# A nanobody against a Paenibacillus deaminase

The target is the zinc-binding region of a cytidine and deoxycytidylate deaminase from Paenibacillus. The site combines a helix bearing both charged and hydrophobic side chains, a largely hydrophobic strand, and a second, threonine-bearing helix.

Target sequence: MMYIEEVLKLAVELADENEQSGRGGRYGAVLMMNGIIIATGTNDVTRNCDPTAHAEIQAIRTACHTLKITELKDCEMYASDEPCPMCMSAIRWSGINRIYYARPSEPGFQTEWNERAVFASLHPME

Starting nanobody: QVQLVESGGGSVQPGGSLRLSCVVSGYISSFKEIGWFRQVPGKGLEWVSGIVPKRGLTYYADSVKGRFTISQDNAKNTVYLQMNSLKPEDTAMYYCAASHTYSIDPDLYDYWGKGTQVTVSS

Structure prediction before any mutation:
């Protein structure tokens, strides 16, 4: 299905809303399982006083709680930005099959293992 | 204050059809997701279907895929669930609910209707 761009737009919109509200950084993530959005995440590092509360981590935590599972093998993640090394490790540990992202990271912050990561450039949002 | 009002429930024979309506006292586009849940007495809530009003994306539980269709009418601030090929196991109280996030977890839905009963029996 060619819904990757639409779901990435949702992740970017979550990121923008998170920043505009003052809640946290401009980062959003959407986790899908079998074509259904099962969880989302935004940056809550400052709000939660939790340095690991990145959007990707939050989405993983919420999905696992909702489904009462510890493995996300049939899932795909959609992130506003390229996941940092911590988040890529969590994505791998959880078993997530694929990660799409709209915005590459700054130089020197690139992920070490990218077989599952796909950069998907979006059309300008306005 | 947001209110959701379901209607359209009733009794029908197996194979029949019903259309549920959920009227929202506000803009349905102000929510990230509006969903239908159902509950059989003594069981937990089961997510049935969801719609993302801003983008028109729709989702279905495997148990209803191909038989149920969720849709929206923004002018009437209404979400519909068209239920076709109804089975006895579809008998339940059906609730519409609205959320400011994307999820199938009922705990993440902040606004709930009172429910409408659907009964499928021969």
């Amino acid at each position: 299905m060619m819904y990757i761009e639409e779901v990435l737009k949702l992740a970017v919109e979550l990121a923008d809303e998170n920043e505009q509200s003052g809640r946290g950084g401009r980062y959003g993530a959407v986790l899908m399982m079998n074509g259904i959005i099962i969880a989302t995440g935004t940056n809550d590092v400052t709000r939660n006083c939790d340095p690991t509360a990145h959007a990707e981590i939050q989405a993983i935590r919420t999905a696992c709680h909702t489904l009462k599972i510890t493995e996300l093998k049939d899932c795909e993640m959609y992130a506003s930005d390229e996941p940092c090394p911590m988040c890529m490790s969590a994505i791998r540990w959880s078993g997530i099959n694929r990660i799409y992202y709209a915005r590459p990271s700054e130089p020197g912050f690139q992920t070490e293992w990218n077989e599952r990561a796909v950069f998907a450039s979006l059309h300008p949002m306005e | 204050q947001v209110q959701l009002v379901e209607s359209g429930g009733g009794s029908v024979q197996p194979g029949g059809s019903l259309r549920l309506s959920c009227v929202v006292s506000g803009y349905i586009s102000s929510f990230k997701e509006i969903g239908w849940f159902r509950q059989v007495p003594g069981k937990g809530l089961e997510w049935v279907s969801g719609i993302v009003p801003k983008r028109g994306l729709t989702y279905y539980a495997d148990s209803v895929k191909g038989r149920f269709t969720i849709s929206q009418d923004n002018a009437k601030n209404t979400v519909y669930l068209q239920m076709n090929s109804l089975k006895p196991e579809d008998t339940a109280m059906y609730y519409c609910a609205a959320s400011h996030t994307y999820s199938i977890d009922p705990d993440l839905y902040d606004y709930w209707g009172k429910g409408t009963q659907v009964t499928v029996s021969s």

Numbering is sequential along each chain rather than by an antibody scheme. All structures and effects on binding are computed, not measured in a laboratory. Each candidate is compared with the parent, the best design up to that point.

## CDR1 and CDR2 along the first helix

The first candidate carries L57I in CDR2, where leucine only grazes the target's Leu10. The change seems to hurt predicted binding. The complex cannot be placed with confidence, and so marginal a contact does not explain why.

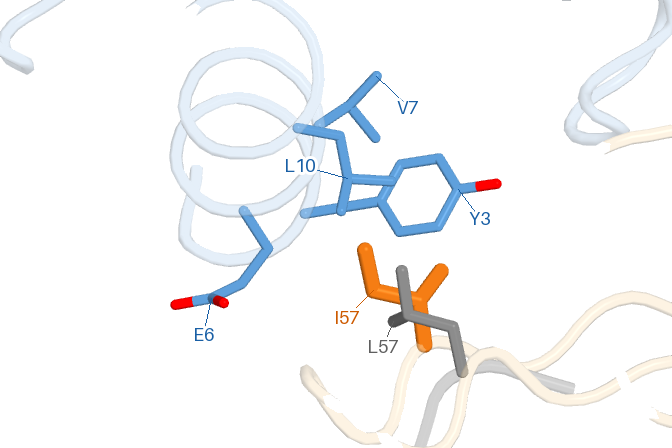
L57I near the target's Tyr3, Glu6, Val7 and Leu10, with the old side chain gray, the new one orange and target residues blue. Each close-up shows one of several predicted models, with close polar atoms joined by dashes; the text follows the consensus of the predictions, so the two can differ.

K32R alters a CDR1 lysine that lies against the target's Leu14 and forms a salt bridge with Glu17. The prediction is strongly unfavorable, with no reliable pose. Charge is conserved, so arginine's bulkier tip may be the difficulty.

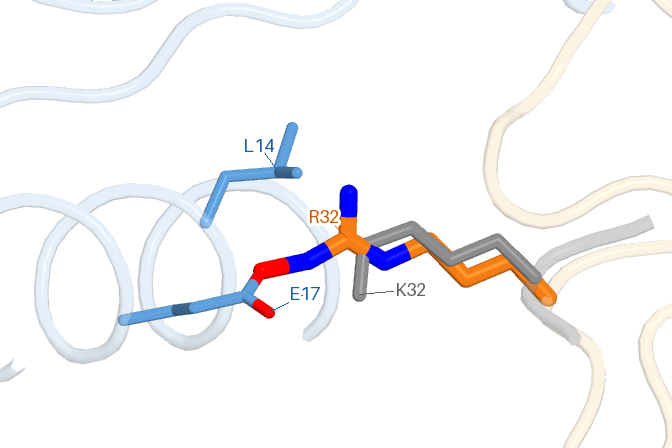
K32R beside the target's Leu14 and Glu17.

R55H replaces a CDR2 arginine that pairs with the target's Glu6 and Glu13 and rests on Leu10 and the like-charged Lys9. The computed verdict is worsened binding, and the pose is uncertain. In this parent, a shorter, mostly neutral histidine may not make up for the salt bridges.

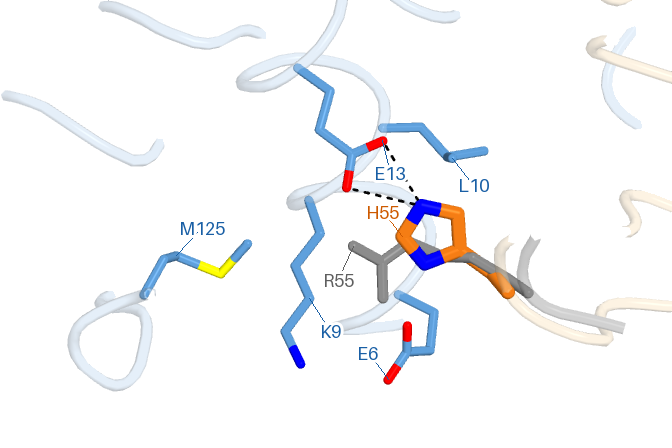
R55H among the target's Glu6, Lys9, Leu10 and Glu13.

## CDR3 at the strand, with neighboring CDR2

Y102H changes a CDR3 tyrosine that spans the target's Leu10, Leu14, Ile37 and Thr40. Predicted affinity falls steeply, and no dependable pose emerges. A polar imidazole probably suits this mostly hydrophobic patch poorly.

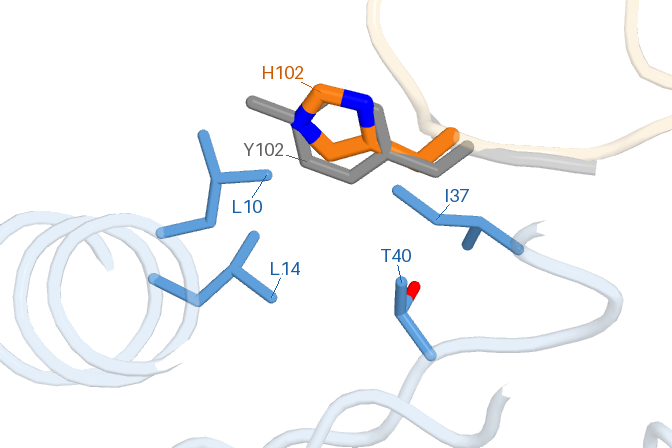
Y102H facing the target's Leu10, Leu14, Ile37 and Thr40.

Next is S103R, at a serine that brushes the target's Ile37 and Ile38. It appears to hurt modelled binding badly. The pose is unresolved, but a long, charged side chain may be hard to fit against the strand.

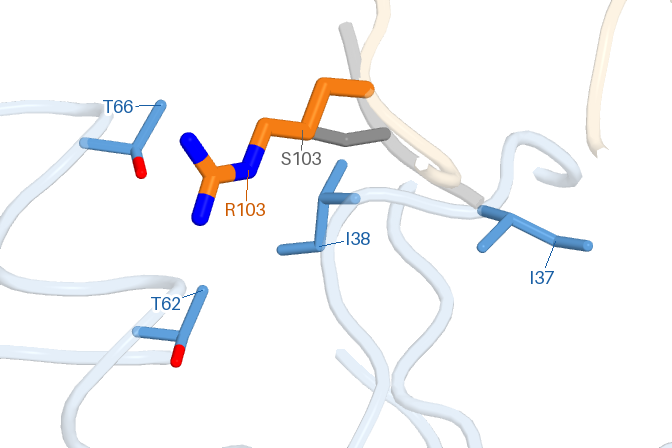
S103R near the target's Ile37, Ile38, Thr62 and Thr66.

Y59P and Y102F arrive together. The binder's Tyr59 covers the target's Ile36 and Ile37, while Tyr102 occupies the patch around Leu10 and Thr40. The pair is predicted to be highly unfavorable and gives no trustworthy pose. Proline could distort the strand at the end of CDR2, but the mutations cannot be judged separately.

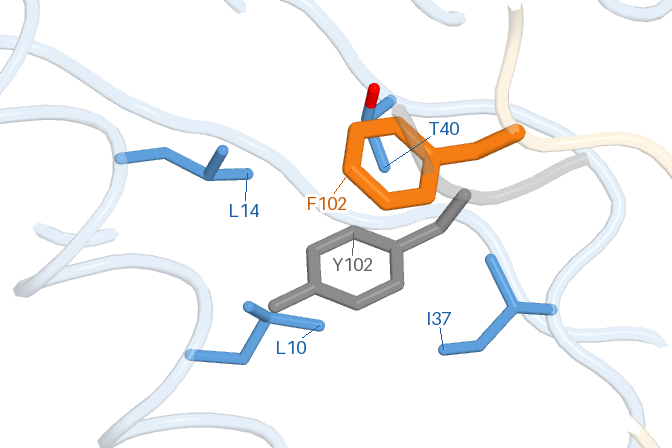
Y102F with the target's Leu10, Leu14, Ile37 and Thr40.

Another candidate combines L57R, at the leucine skimming the target's Leu10, with D105L, at a CDR3 aspartate hydrogen-bonded to the target's Thr66. Modelled binding is much worse, with no settled placement. Leucine cannot make that hydrogen bond, though the added arginine may be equally responsible.

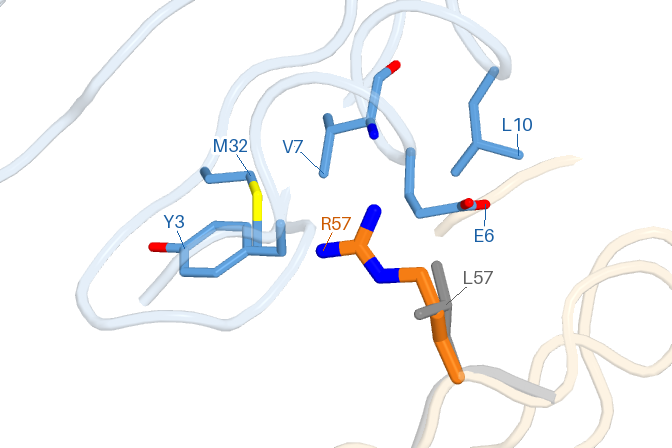
L57R laid onto the parent's pose, near the target's Tyr3, Glu6, Val7 and Leu10.

Y102P returns to the tyrosine lying across the target's Leu10, Leu14, Ile37 and Thr40. Predicted affinity climbs, and this candidate becomes the parent. Proline keeps Ile37 and Thr40 but gives up the leucines.

The wider interface shifts too. The binder's Leu57 gains packing on the target's Glu6 and Val7, and its Lys32 pairs with Glu13. The binder's Arg55 loses Leu10 and its Glu13 salt bridge, and Thr101 loses a hydrogen bond to the target's Thr40. A compact residue that stiffens CDR3 plausibly lets the nanobody seat differently.

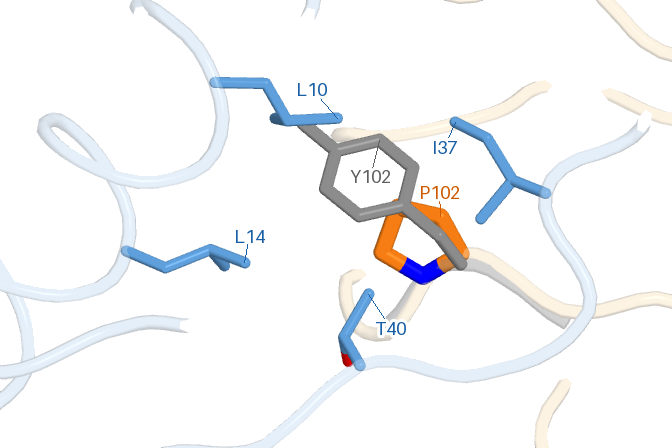
Y102P beside the target's Leu10, Leu14, Ile37 and Thr40.

## Across both helices and the strand

L57I is now paired with L108F. In this parent, Leu57 sits on the target's Tyr3, Glu6 and Val7, while Leu108 in CDR3 only just reaches the target's Thr62. The pair seems to help predicted binding, and both mutations are carried forward. Ile57 keeps the same partners, Phe108 packs against Thr62, and the binder's Thr58 gains a hydrogen bond to Tyr3. The larger ring may fill a gap, but neither mutation is tested alone in this parent.

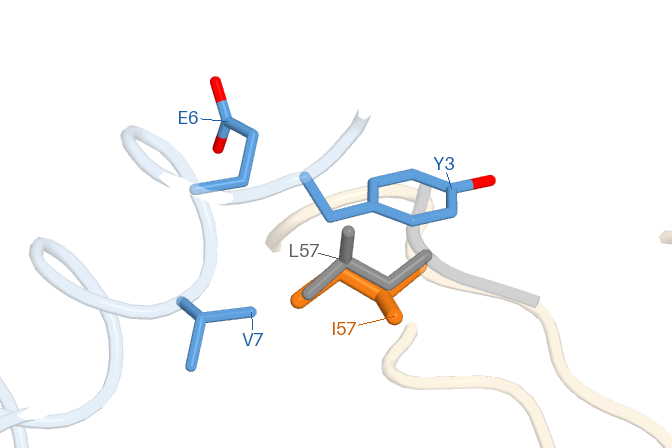
L57I against the target's Tyr3, Glu6 and Val7.

P102F puts an aromatic ring where proline rests on the target's Thr40. The computed effect is very unfavorable, leaving the pose in doubt. Phenylalanine probably both loosens the loop and crowds the space that proline fits.

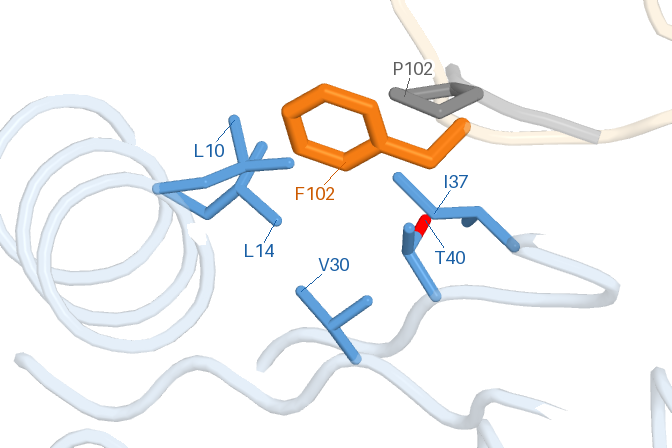
P102F laid onto the parent's pose, near the target's Leu10, Leu14, Ile37 and Thr40.

D105S shortens the aspartate that packs and hydrogen-bonds against the target's Thr66. The predicted verdict is a large loss of binding. Serine makes only glancing contact with Thr66, suggesting that a polar group here also needs enough reach.

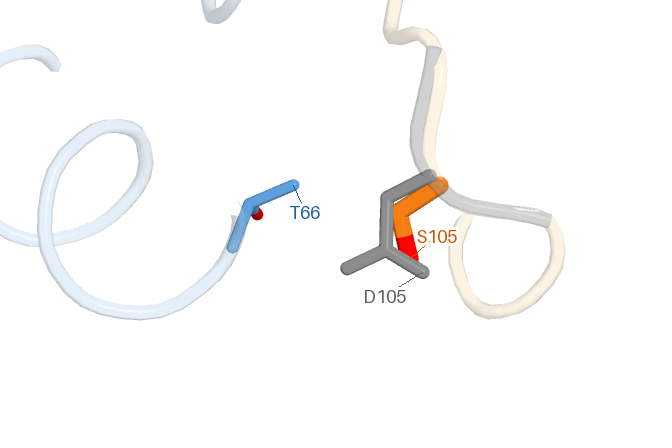
D105S next to the target's Thr66.

R55N removes an arginine that now forms a salt bridge with the target's Glu6 and lies against Lys9. Expected affinity drops sharply, and no credible pose results. Asparagine may be too small to replace the arginine's contacts along the helix.

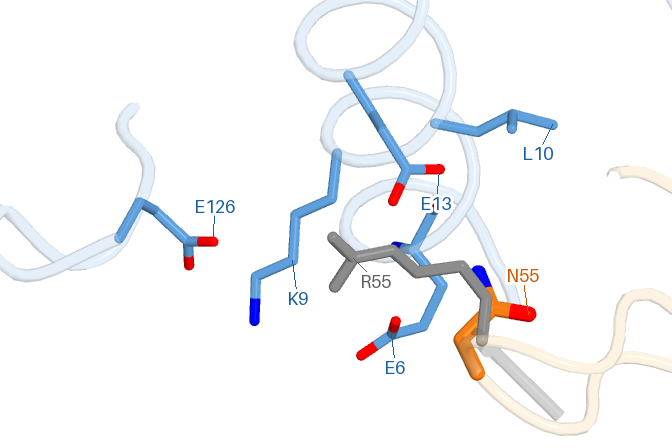
R55N laid onto the parent's pose, near the target's Glu6, Lys9, Leu10 and Glu13.

P102I and S103I change adjacent CDR3 residues: proline touches the target's Thr40, and serine now hydrogen-bonds to the backbone of Ile38. Together they seem to do major harm to modelled binding, and the placement is unreliable. Losing the rigid ring or the hydroxyl could each account for this.

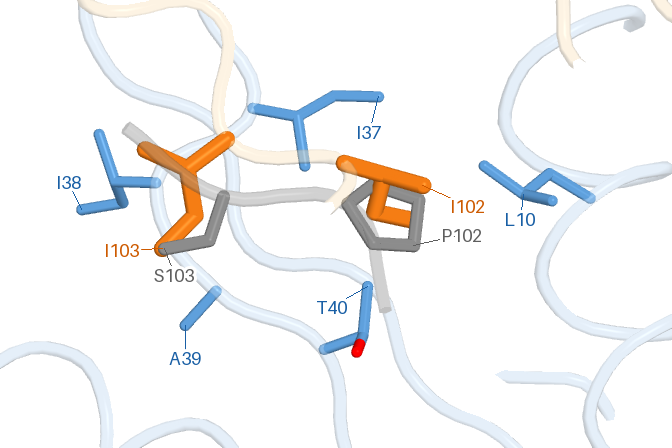
P102I and S103I by the target's Leu10, Ile37, Ile38, Ala39 and Thr40.

R55H is tried on the current parent, whose arginine pairs with the target's Glu6 and sits close to Lys9. The prediction is favorable, and the mutation is kept. Histidine packs on Glu6, Lys9 and Leu10 and hydrogen-bonds to Glu13, while the binder's Pro102 regains contact with Ile37.

The ring may offer more packing than asparagine while easing the repulsion from Lys9. The same mutation ranks below the starting design, where arginine also pairs with Glu13, so its value appears to depend on how the nanobody is seated.

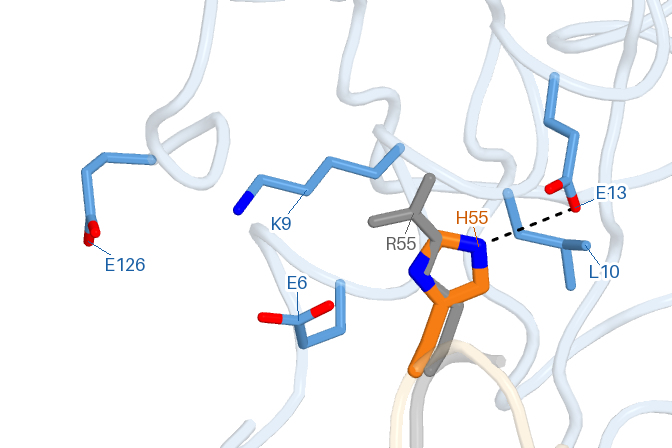
R55H with the target's Glu6, Lys9, Leu10 and Glu13.

## The ends of the site

Y59G strips away the side chain covering the target's Ile36 and Ile37. Computed binding improves, making this the new parent. Glycine has only a faint contact with the target's Gly35. The binder's Ser103 recovers its hydrogen bond to the Ile38 backbone, while Lys32 loses packing on Glu13. Removing bulk may let CDR3 settle against the strand, though the contacts explain the gain only partly.

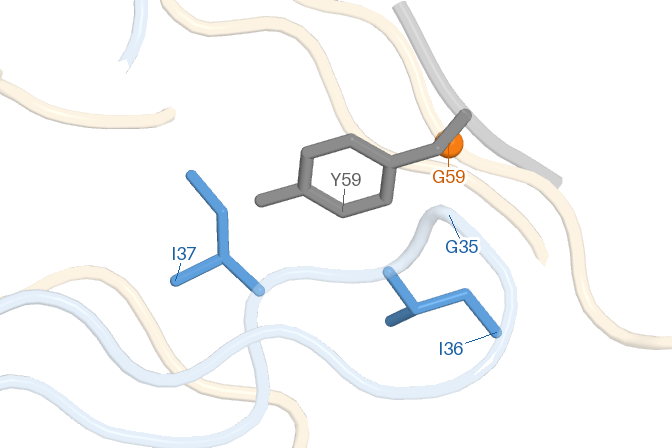
Y59G near the target's Gly35, Ile36 and Ile37.

G56F and S103I replace a CDR2 glycine at the fringe of the target's Tyr3 and the serine bonded to the Ile38 backbone. Predicted affinity plunges, with no convincing pose. Every candidate that replaces Ser103 fares much worse, which fits a need for a small polar residue, but the phenylalanine could also contribute.

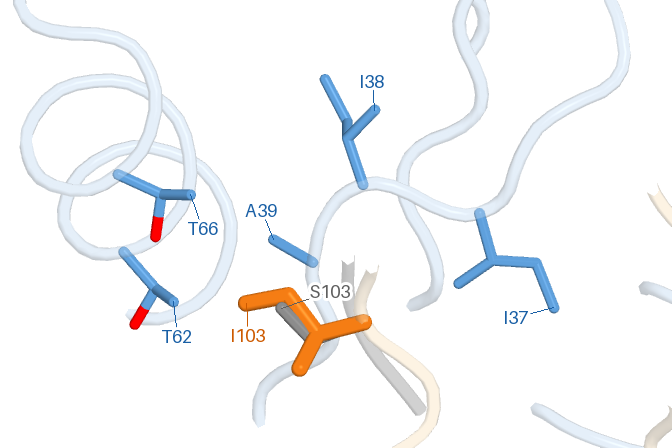
S103I near the target's Ile37, Ile38, Ala39, Thr62 and Thr66.

G59N and D105N alter the glycine beside the target's Gly35 and the aspartate bonded to Thr66. The pair appears to hurt predicted binding. Asn59 hydrogen-bonds to the backbone of the target's Gly35 and Ile37 and packs on Ile36, while Asn105 keeps the Thr66 interactions. The binder's Pro102 trades Ile37 packing for a backbone hydrogen bond to Thr40, Ile57 reaches Ile37, and Lys32 packs on Glu13 again. These richer contacts do not explain the decline, which might reflect either renewed bulk or lost charge.

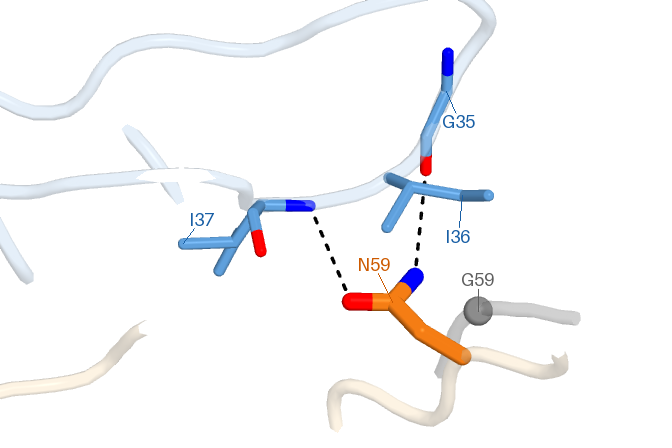
G59N alongside the target's Gly35, Ile36 and Ile37.

G56N adds an amide at the glycine skirting the target's Tyr3. Modelled binding is essentially unchanged, and the parent stays. Asparagine is just as marginal to Tyr3, suggesting that it faces mostly solvent.

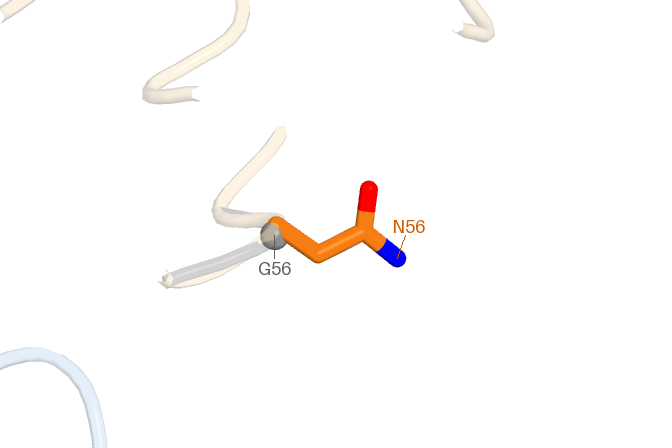
G56N, with no target residue close enough to be drawn.

## What the target asks of a binder

The best design carries R55H, L57I, Y59G, Y102P and L108F. It ranks far above the start in predicted binding, and its interface is modelled with confidence.

Final nanobody: QVQLVESGGGSVQPGGSLRLSCVVSGYISSFKEIGWFRQVPGKGLEWVSGIVPKHGITGYADSVKGRFTISQDNAKNTVYLQMNSLKPEDTAMYYCAASHTPSIDPDFYDYWGKGTQVTVSS

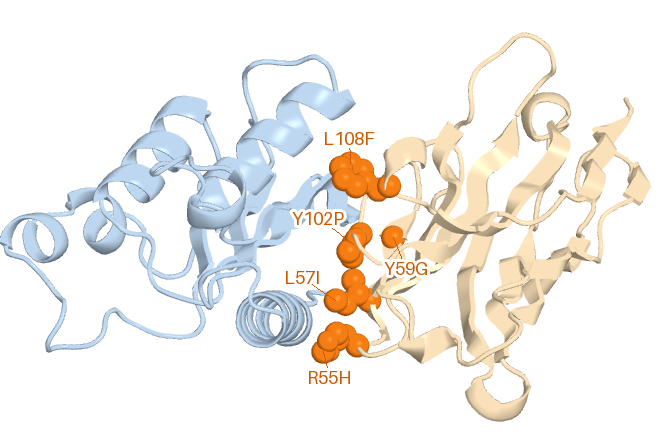
The final complex, with the target pale blue, the binder pale orange and side chains that differ from the start as orange spheres.

Along the first helix, the predictions favor the binder's Lys32 and Lys54 facing the target's Glu13, with Lys32 also reaching Glu17. His55 supplies a polar ring against Lys9, Leu10 and Glu13, and Ile57 a branched hydrophobic side chain against Tyr3, Glu6 and Val7. The binder's Thr58 hydrogen-bonds to Tyr3.

At the strand, they favor compact binder residues: glycine at 59, proline at 102 against the target's Ile37 and Thr40, and serine at 103 bonded to the Ile38 backbone. The binder's Trp47 and Ile104 cover Ile36 and Ile38 respectively, and its Lys65 bonds to the Asn34 backbone, though none of these is varied. On the second helix, the favored design sets Asp105 against the target's Thr66 and Phe108 against Thr62.

The predictions argue against arginine at binder position 32, asparagine at 55, large side chains at 102 or 103, and serine at 105. These preferences depend on the parent, so a mutation that loses in one pose can merit another test after the interface shifts.